Designing a nanobody against a ferric uptake regulator family protein

The starting design was a nanobody (VHH), modelled with all three of its CDR loops and part of its framework against a ferric uptake regulator family protein.

Target sequence: METGSLLSEFFRAIQNNPCIGPSHVSFYAALIELQKEKGYKEPIVIKRIEVMSMARIAGISTYHRLLKDLVAGGYIRYEARFDRKGSRVYL

Starting design: QVQLVETGGGLVQAGGSLRLSCAASGNISSIGTMGWFRQAPGKQRELVAAISISGNTDYADSVKGRFTISRDNTKGSVYLQMNSLKPEDTAVYYCAAIALYEDEGEIYYWGRGTQVTVSS

This is the structural model for those sequences.
């Protein structure tokens, strides 16, 4: 698994999208680190509090705004679940 | 806002089949995961099946192999094919959806429900 390759590809992908700022980069980097911690599995199963803690995101509304921007830009896929097992994320 | 409307419920004999449909209206582009819940008299509402926008499915153990969930992302529709029905499947079936809103986070929408009755 090439964690550095994921981040490099992300930076390449966002070159022409001015809506993606430093907080989005922190969010994406947190997802990369969580994937590593969870055994390089895809999808990554995450809970909001894990991402917020690692990415230093203080507010829930900020979390969802950043998440929505990353999904809308096609940089991640995100699948909420009705149970409490966490959401699926694909990098 | 998203509104969900279920159709296809009814009375069927054990061993029979029904197909439930759910149509979403409103801001359907914000809808991610959709699913079906059911509530039998005197019981808590339980998840029956869920399907993500990319097609990943989850099923309750009690319905695996008998029920199939599918969706049409362009219409905002979700379907539940129910085969080999048993009297214990009798319940009100609710369509559900999770939408992601920028300021409010994940919001859950529920239909009014459709009755499914399986006679022995």
């Amino acid at each position: 698994m090439e964690t550095g390759s994921l981040l490099s590809e992300f930076f390449r992908a966002i070159q022409n999208n001015p809506c993606i700022g430093p907080s989005h980069v922190s969010f994406y980097a947190a997802l990369i680190e969580l994937q590593k911690e969870k055994g390089y599995k895809e999808p990554i199963v995450i809970k909001r509090i894990e991402v917020m803690s690692m990415a230093r995101i203080a507010g829930i509304s900020t979390y969802h705004r950043l998440l929505k921007d990353l999904v809308a830009g096609g940089y991640i896929r995100y699948e909420a679940r009705f149970d409490r097992k966490g959401s699926r994320v694909y990098l | 806002q998203v509104q969900l409307v279920e159709t296809g419920g009814g009375l069927v004999q054990a061993g029979g089949s029904l197909r439930l449909s759910c149509a979403a209206s409103g801001n359907i582009s914000s809808i991610g995961t959709m699913g079906w819940f059911r509530q039998a008299p005197g019981k808590q509402r339980e998840l029956v099946a869920a399907i993500s926008i990319s097609g990943n499915t989850d099923y309750a153990d009690s319905v695996k192999g008998r029920f199939t969930i599918s969706r049409d992302n362009t219409k905002g529709s979700v379907y539940l094919q129910m085969n080999s029905l048993k009297p214990e499947d009798t319940a009100v079936y609710y369509c559900a959806a999770i939408a992601l809103y920028e300021d409010e986070g994940e919001i859950y929408y529920w239909g009014r429900g459709t009755q499914v009755t399986v006679s022995s």

Residues are numbered sequentially along each chain, not by an antibody scheme, and belong to the binder unless identified as the target's. All structures and effects on binding described here were computed, and none was measured at the bench.

F82, on a target loop, lay among T33 of CDR1, framework residues F37 and L47, A50 of CDR2, and A96, I98 and Y108 of CDR3. In CDR2, S52, S54 and N56 hydrogen-bonded to E79 on a target strand, while D58 formed a salt bridge with target R88. In CDR3, L100 and E102 rested against the target helix bearing H64, R65 and K68. This design served as the first lead.

Round 1. T33P changed a CDR1 threonine that hydrogen-bonded to the backbone of target A80 and touched target F82. By the prediction, the mutation appeared to compromise binding severely, and it was dropped. No reliable pose emerged. Proline cannot donate a hydrogen bond and constrains the backbone, either of which may have mattered.

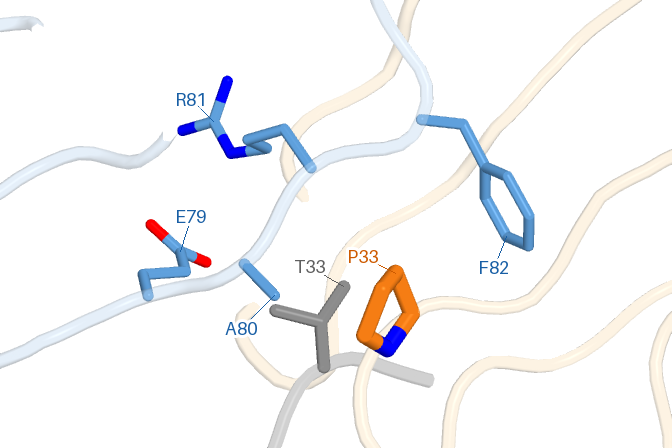
T33P beside target E79, A80, R81 and F82, with the old side chain in gray, the new one in orange and target residues in blue. The close-ups each come from a single predicted structure, whose polar contacts are dashed; the text follows the consensus of the predictions, so the two can differ.

Round 2. T33S, G35K, S54N and D58Y came together. T33 had contacted target A80 and F82, G35 had grazed target F82, and S54 and D58 had paired with target E79 and R88, respectively. With all four present, the binder's hold was predicted to loosen greatly, so the lead stood. The variant could not be placed with confidence. A lysine might have crowded the phenylalanine's site, but no single mutation could be blamed.

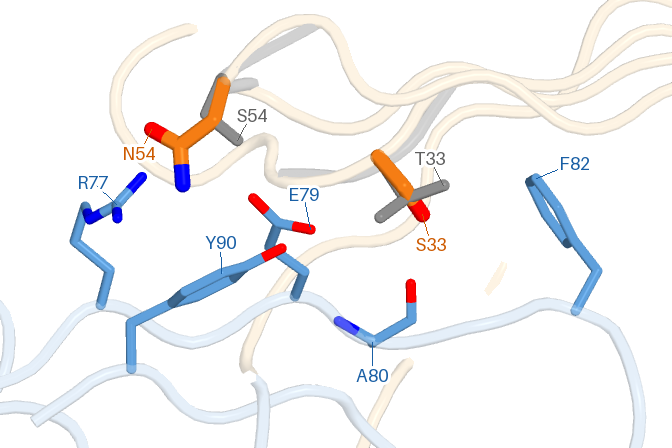
T33S and S54N, laid onto the earlier design's pose, with target R77, E79, A80 and F82.

Round 3. G32N added a side chain at a CDR1 position with no steady target contact. Put simply, the binder was predicted to stick about as tightly as before, and the mutation was not kept. N32 hydrogen-bonded to the backbone of target Y78 and A80, while L100 traded target K68 for Y78. New hydrogen bonds may bring little when they merely replace bonds to water.

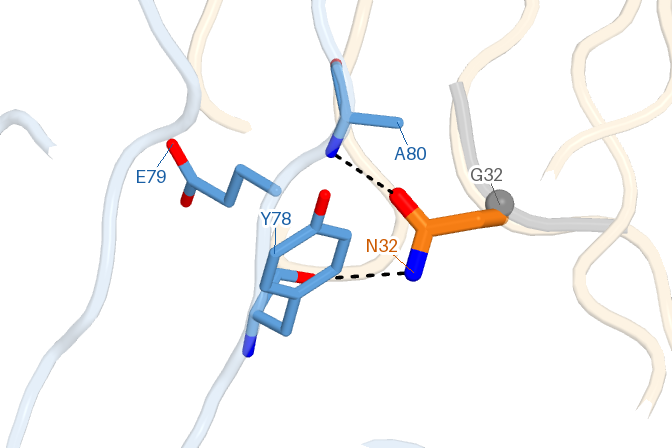
G32N with target Y78, E79 and A80.

Round 4. S54Y replaced a CDR2 serine that hydrogen-bonded to target E79. The variant outperformed the current lead in predicted binding and took its place. Y54 lay against target R77, Y78 and E79 and hydrogen-bonded to the backbone of target Y78. The pose shifted, bringing Y101 onto target L67 and K68. The ring probably helped by covering a stretch of strand that serine was too small to span.

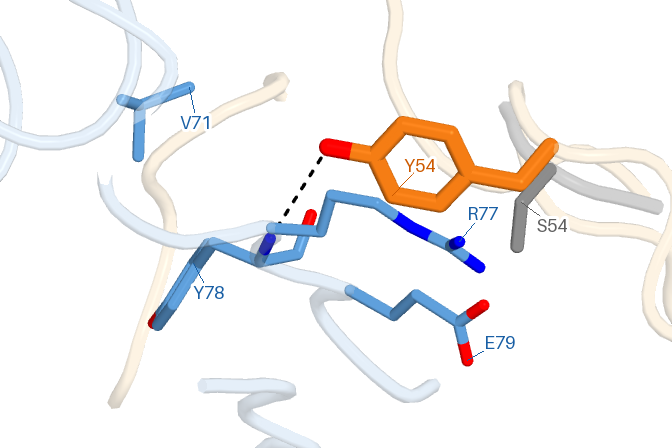
S54Y with target V71, R77, Y78 and E79.

Round 5. D58F exchanged the CDR2 aspartate paired with target R88 for an aromatic residue. The modelled interface was plausibly less stable, and D58 stayed. F58 found no lasting contact, so the likely cost was a salt bridge given up for nothing in return.

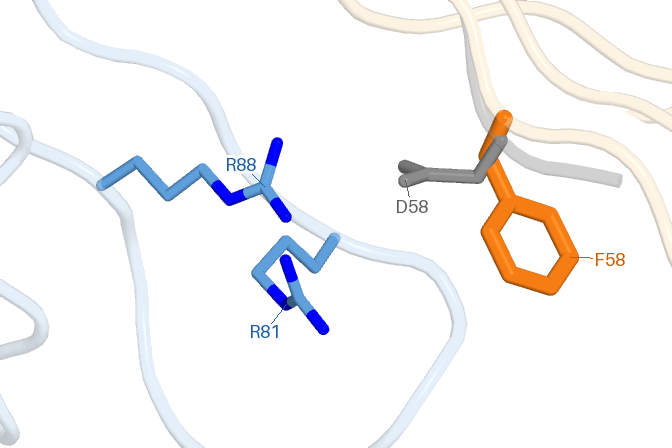
D58F with target R81 and R88.

Round 6. D58Q was combined with A96F, L100F and D103Q in CDR3. In the current lead, D58 paired with target R88, A96 touched target F82, L100 brushed target Y78 and A80, and D103 made a salt bridge to target R48 and a hydrogen bond to target H64. The set tended to worsen predicted binding sharply and was discarded. No dependable pose was found. Removing two charges and adding two bulky rings left several possible causes.

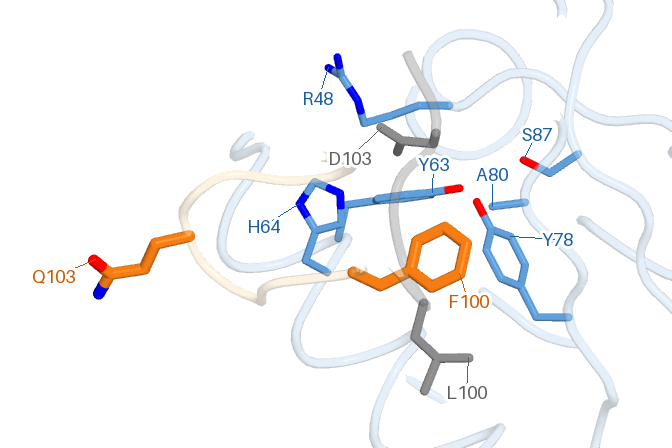
D103Q and L100F, laid onto the earlier design's pose, with target R48, H64, Y78 and A80.

Round 7. E104D shortened a CDR3 glutamate that lay against target R48 in a salt bridge and hydrogen-bonded through its backbone to target R84. In the calculation, the mutation appeared neutral, and the lead was unchanged. D104 kept only the salt bridge, which suggested that the other contacts contributed little.

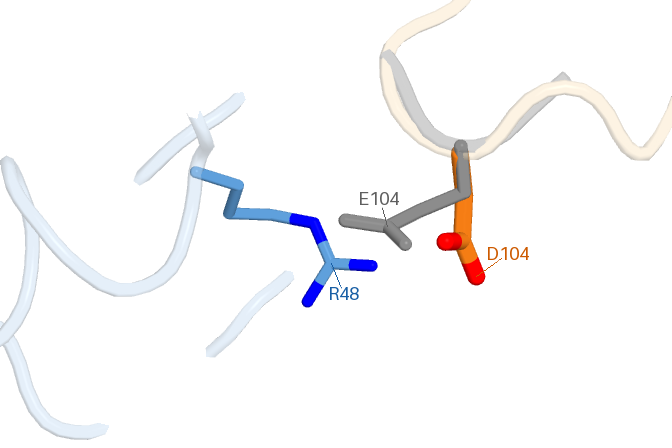
E104D with target R48.

Round 8. Y54E put an acid in place of the tyrosine covering target R77, Y78 and E79. With glutamate there, the modelled hold loosened greatly, and Y54 was retained. E54 formed a salt bridge with target R77 but also sat near the negative charge of target E79. The pose moved, and Y101 left the target helix. Repulsion and the loss of the ring probably outweighed the new charge pair.

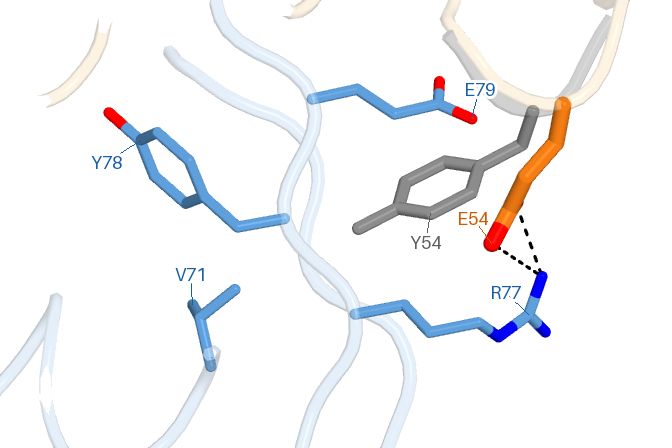
Y54E with target R77, Y78 and E79.

Round 9. T33I accompanied three CDR3 mutations, I98T, Y101L and E102R. T33 had bonded to target A80, I98 had covered target A80, R81 and F82, Y101 had rested on target L67, K68 and V71, and the E102 backbone had bonded to target Y78. In short, this binder was predicted to stick far less tightly, and it was set aside. I33 and T98 touched only target F82, whereas L101 still reached the helix and R102 kept the backbone bond. A weaker grip around target A80 was a possible cause, though the mutations were not separated.

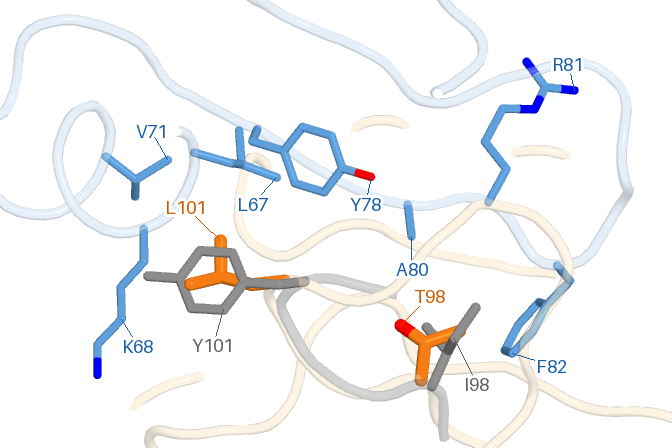
Y101L and I98T with target L67, K68, V71 and A80 to F82.

Round 10. G55R placed a long, charged side chain at a CDR2 position that made no regular contact with the target. The variant roughly matched the current lead in predicted binding and did not replace it. R55 made no regular contact either, presumably remaining in solvent.

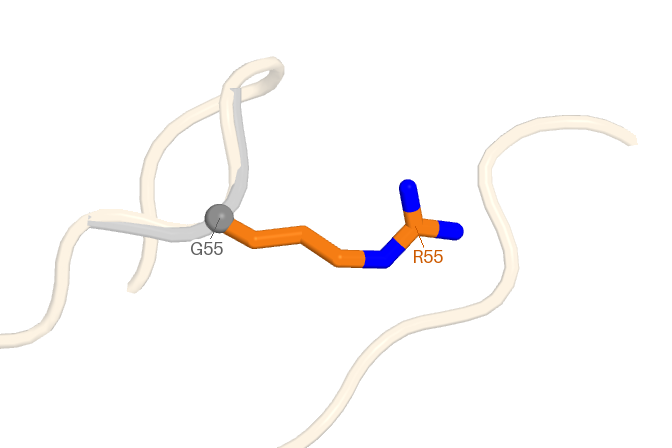
G55R, with no target residue close enough to be drawn.

Round 11. A96M enlarged the CDR3 alanine that touched target F82. The computed interface was plausibly far less stable, so A96 remained. M96 still met target F82, but the pose shifted and Y101 lost target L67, K68 and V71. The pocket around the phenylalanine seemed to lack room for a longer side chain, a reading also consistent with A96F in round 6.

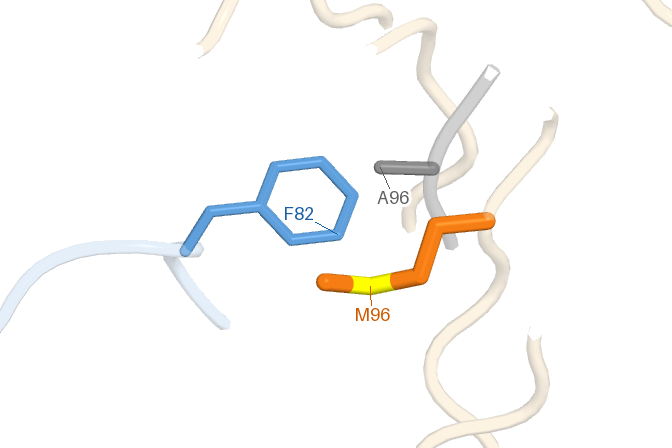
A96M with target F82.

Round 12. Next came I98S, at the CDR3 isoleucine spanning target A80, R81 and F82. It tended to worsen predicted binding greatly and was not adopted. S98 reached only target F82, A96 lost that same residue, and D58 came near the like-charged target D83. As with threonine in round 9, a smaller polar residue probably left the target loop poorly covered.

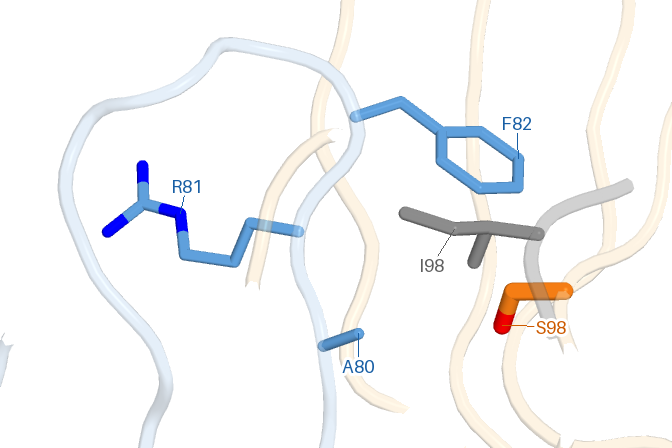
I98S with target A80, R81 and F82.

Round 13. S52Y changed a CDR2 serine that sat against target E79 and hydrogen-bonded to it. According to the model, the mutation appeared to compromise binding badly, and the lead stood. Y52 touched target E79 without the hydrogen bond, while Y54 and N56 lost their bonds to target Y78 and Y90, respectively. The ring likely disturbed a closely fitted polar network.

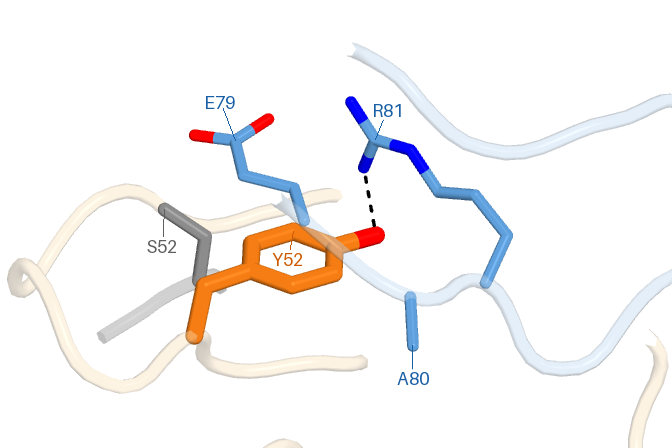
S52Y with target E79, A80 and R81.

Round 14. Y108Q replaced a CDR3 tyrosine that lay against target F82 and hydrogen-bonded to its backbone. With glutamine present, the binder's hold was predicted to tighten, and the variant became the current lead. Q108 had no steady contact of its own, while E104 moved from target R48 to target R84, G86 and S87. Removing the ring may have let CDR3 settle differently, but the contacts did not clearly explain the gain.

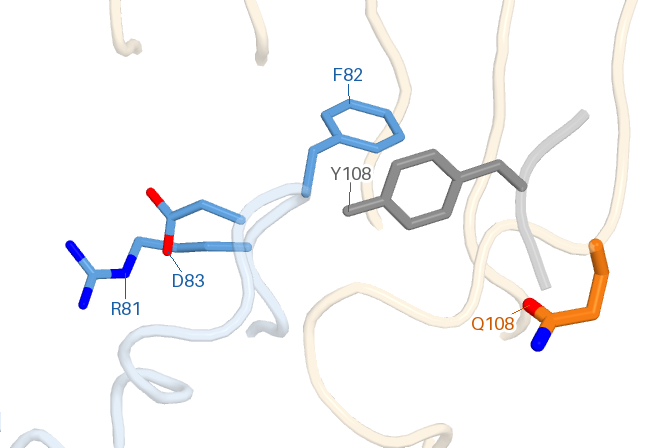
Y108Q with target R81, F82 and D83.

Round 15. G32N, Y101L, E104R and G105P were made together. G32 had lacked steady contacts, Y101 had touched target K68 and V71, E104 had contacted target R84, G86 and S87, and the G105 backbone had bonded to target R81, D83 and R84. Put simply, the binder was predicted to stick more tightly, and all four were carried forward. In a shifted pose, N32 bonded to the backbone of target Y78 and A80, P105 rested on target I60 and H64, and D58 gained a salt bridge to target R81. L101 and R104 only skimmed the target. Proline may have stiffened CDR3, but the credit belonged to the set, especially as G32N alone had been neutral earlier.

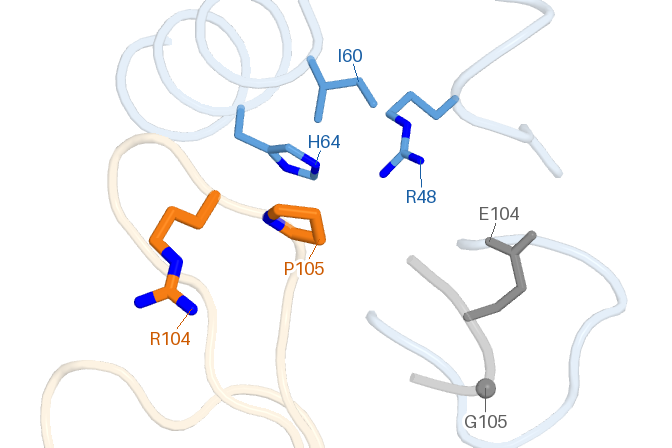
E104R and G105P, with the old binder laid onto the new pose, beside target R48, I60 and H64.

Round 16. S52N put an amide in place of the serine hydroxyl bonded to target E79. The current lead remained by far the better predicted binder and was kept. N52 touched target E79 without bonding to it, and both Y54 and N56 lost hold of that glutamate. Taken with S52Y, this suggested that the site needed serine's small size as well as its polarity.

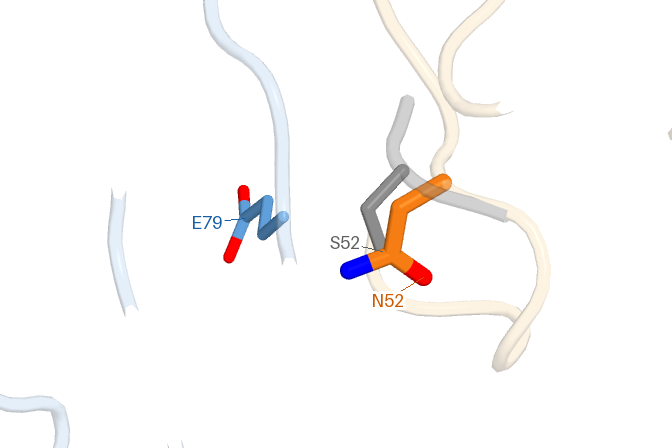
S52N with target E79.

Round 17. N32R lengthened the CDR1 residue that bonded to the backbone of target Y78 and A80 and lay against the latter. The predicted interface was plausibly less stable, and N32 stayed. R32 kept only the bond to target Y78, while D58 lost target R88 and P105 lost target I60. Arginine was probably too long for a spot that accommodated glycine or asparagine.

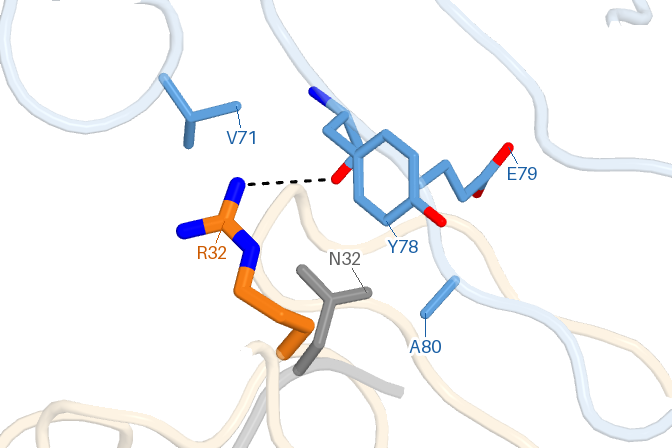
N32R with target Y78, E79 and A80.

Round 18. D103Y changed a CDR3 aspartate that by then only brushed target S61, H64 and R65. The mutation tended to leave predicted binding alone and was not taken up. Y103 lay against target R65, while L100 exchanged its packing on target K68 for a backbone hydrogen bond. This peripheral position seemed to matter little in the current pose.

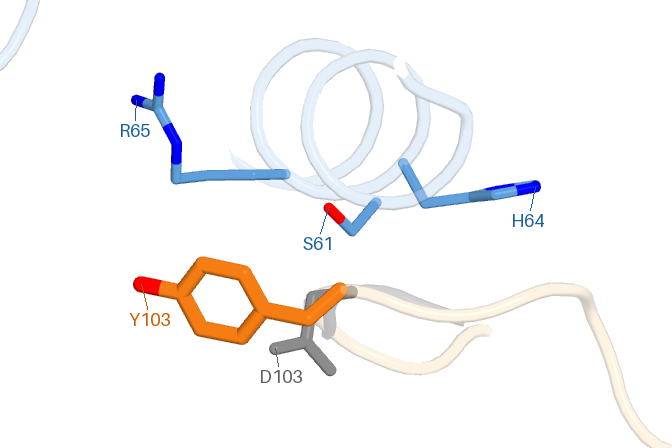
D103Y with target S61, H64 and R65.

The best design overall was the lead from round 15, carrying G32N, S54Y, Y101L, E104R, G105P and Y108Q. It was predicted to bind far better than the starting design, with a confidently modelled interface.

Final design: QVQLVETGGGLVQAGGSLRLSCAASGNISSINTMGWFRQAPGKQRELVAAISIYGNTDYADSVKGRFTISRDNTKGSVYLQMNSLKPEDTAVYYCAAIALLEDRPEIQYWGRGTQVTVSS

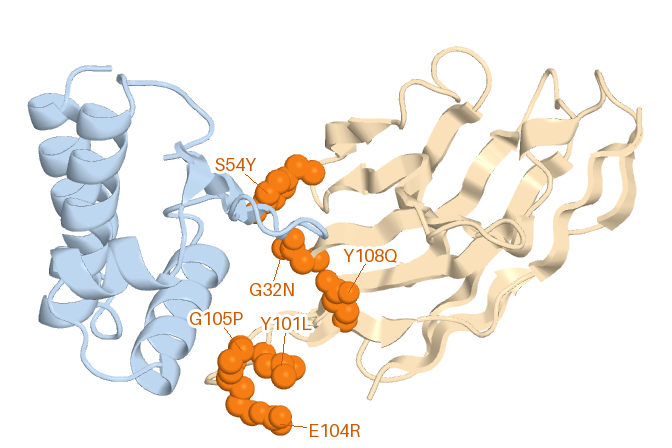
The whole final complex, with the target in pale blue, the binder in pale orange and side chains that differ from the start as orange spheres.

The predictions favored a binder built around the target stretch from R77 to F82. Target F82 sat in a pocket of T33, F37, A50, A96 and I98, where the preferred residues were a small one at 96, a sizeable hydrophobic one at 98 and a threonine at 33 bonding to the target backbone. Along the target strand, they favored serine at 52 and asparagine at 56 bonded to target E79, with tyrosine lying across the strand at 54. An acid at 58 suited target R81 and R88. N32 against the target backbone and P105 against the target helix were supported only as part of a combination, and glutamine was preferred to tyrosine at 108 for unclear reasons.

The changes to avoid, on these predictions, were proline at 33, added bulk at 52 or 96, a small polar residue at 98, an acid at 54 beside target E79, loss of the charge at 58 and arginine at 32. The single substitutions tried at 55, 103 and 104 made little computed difference.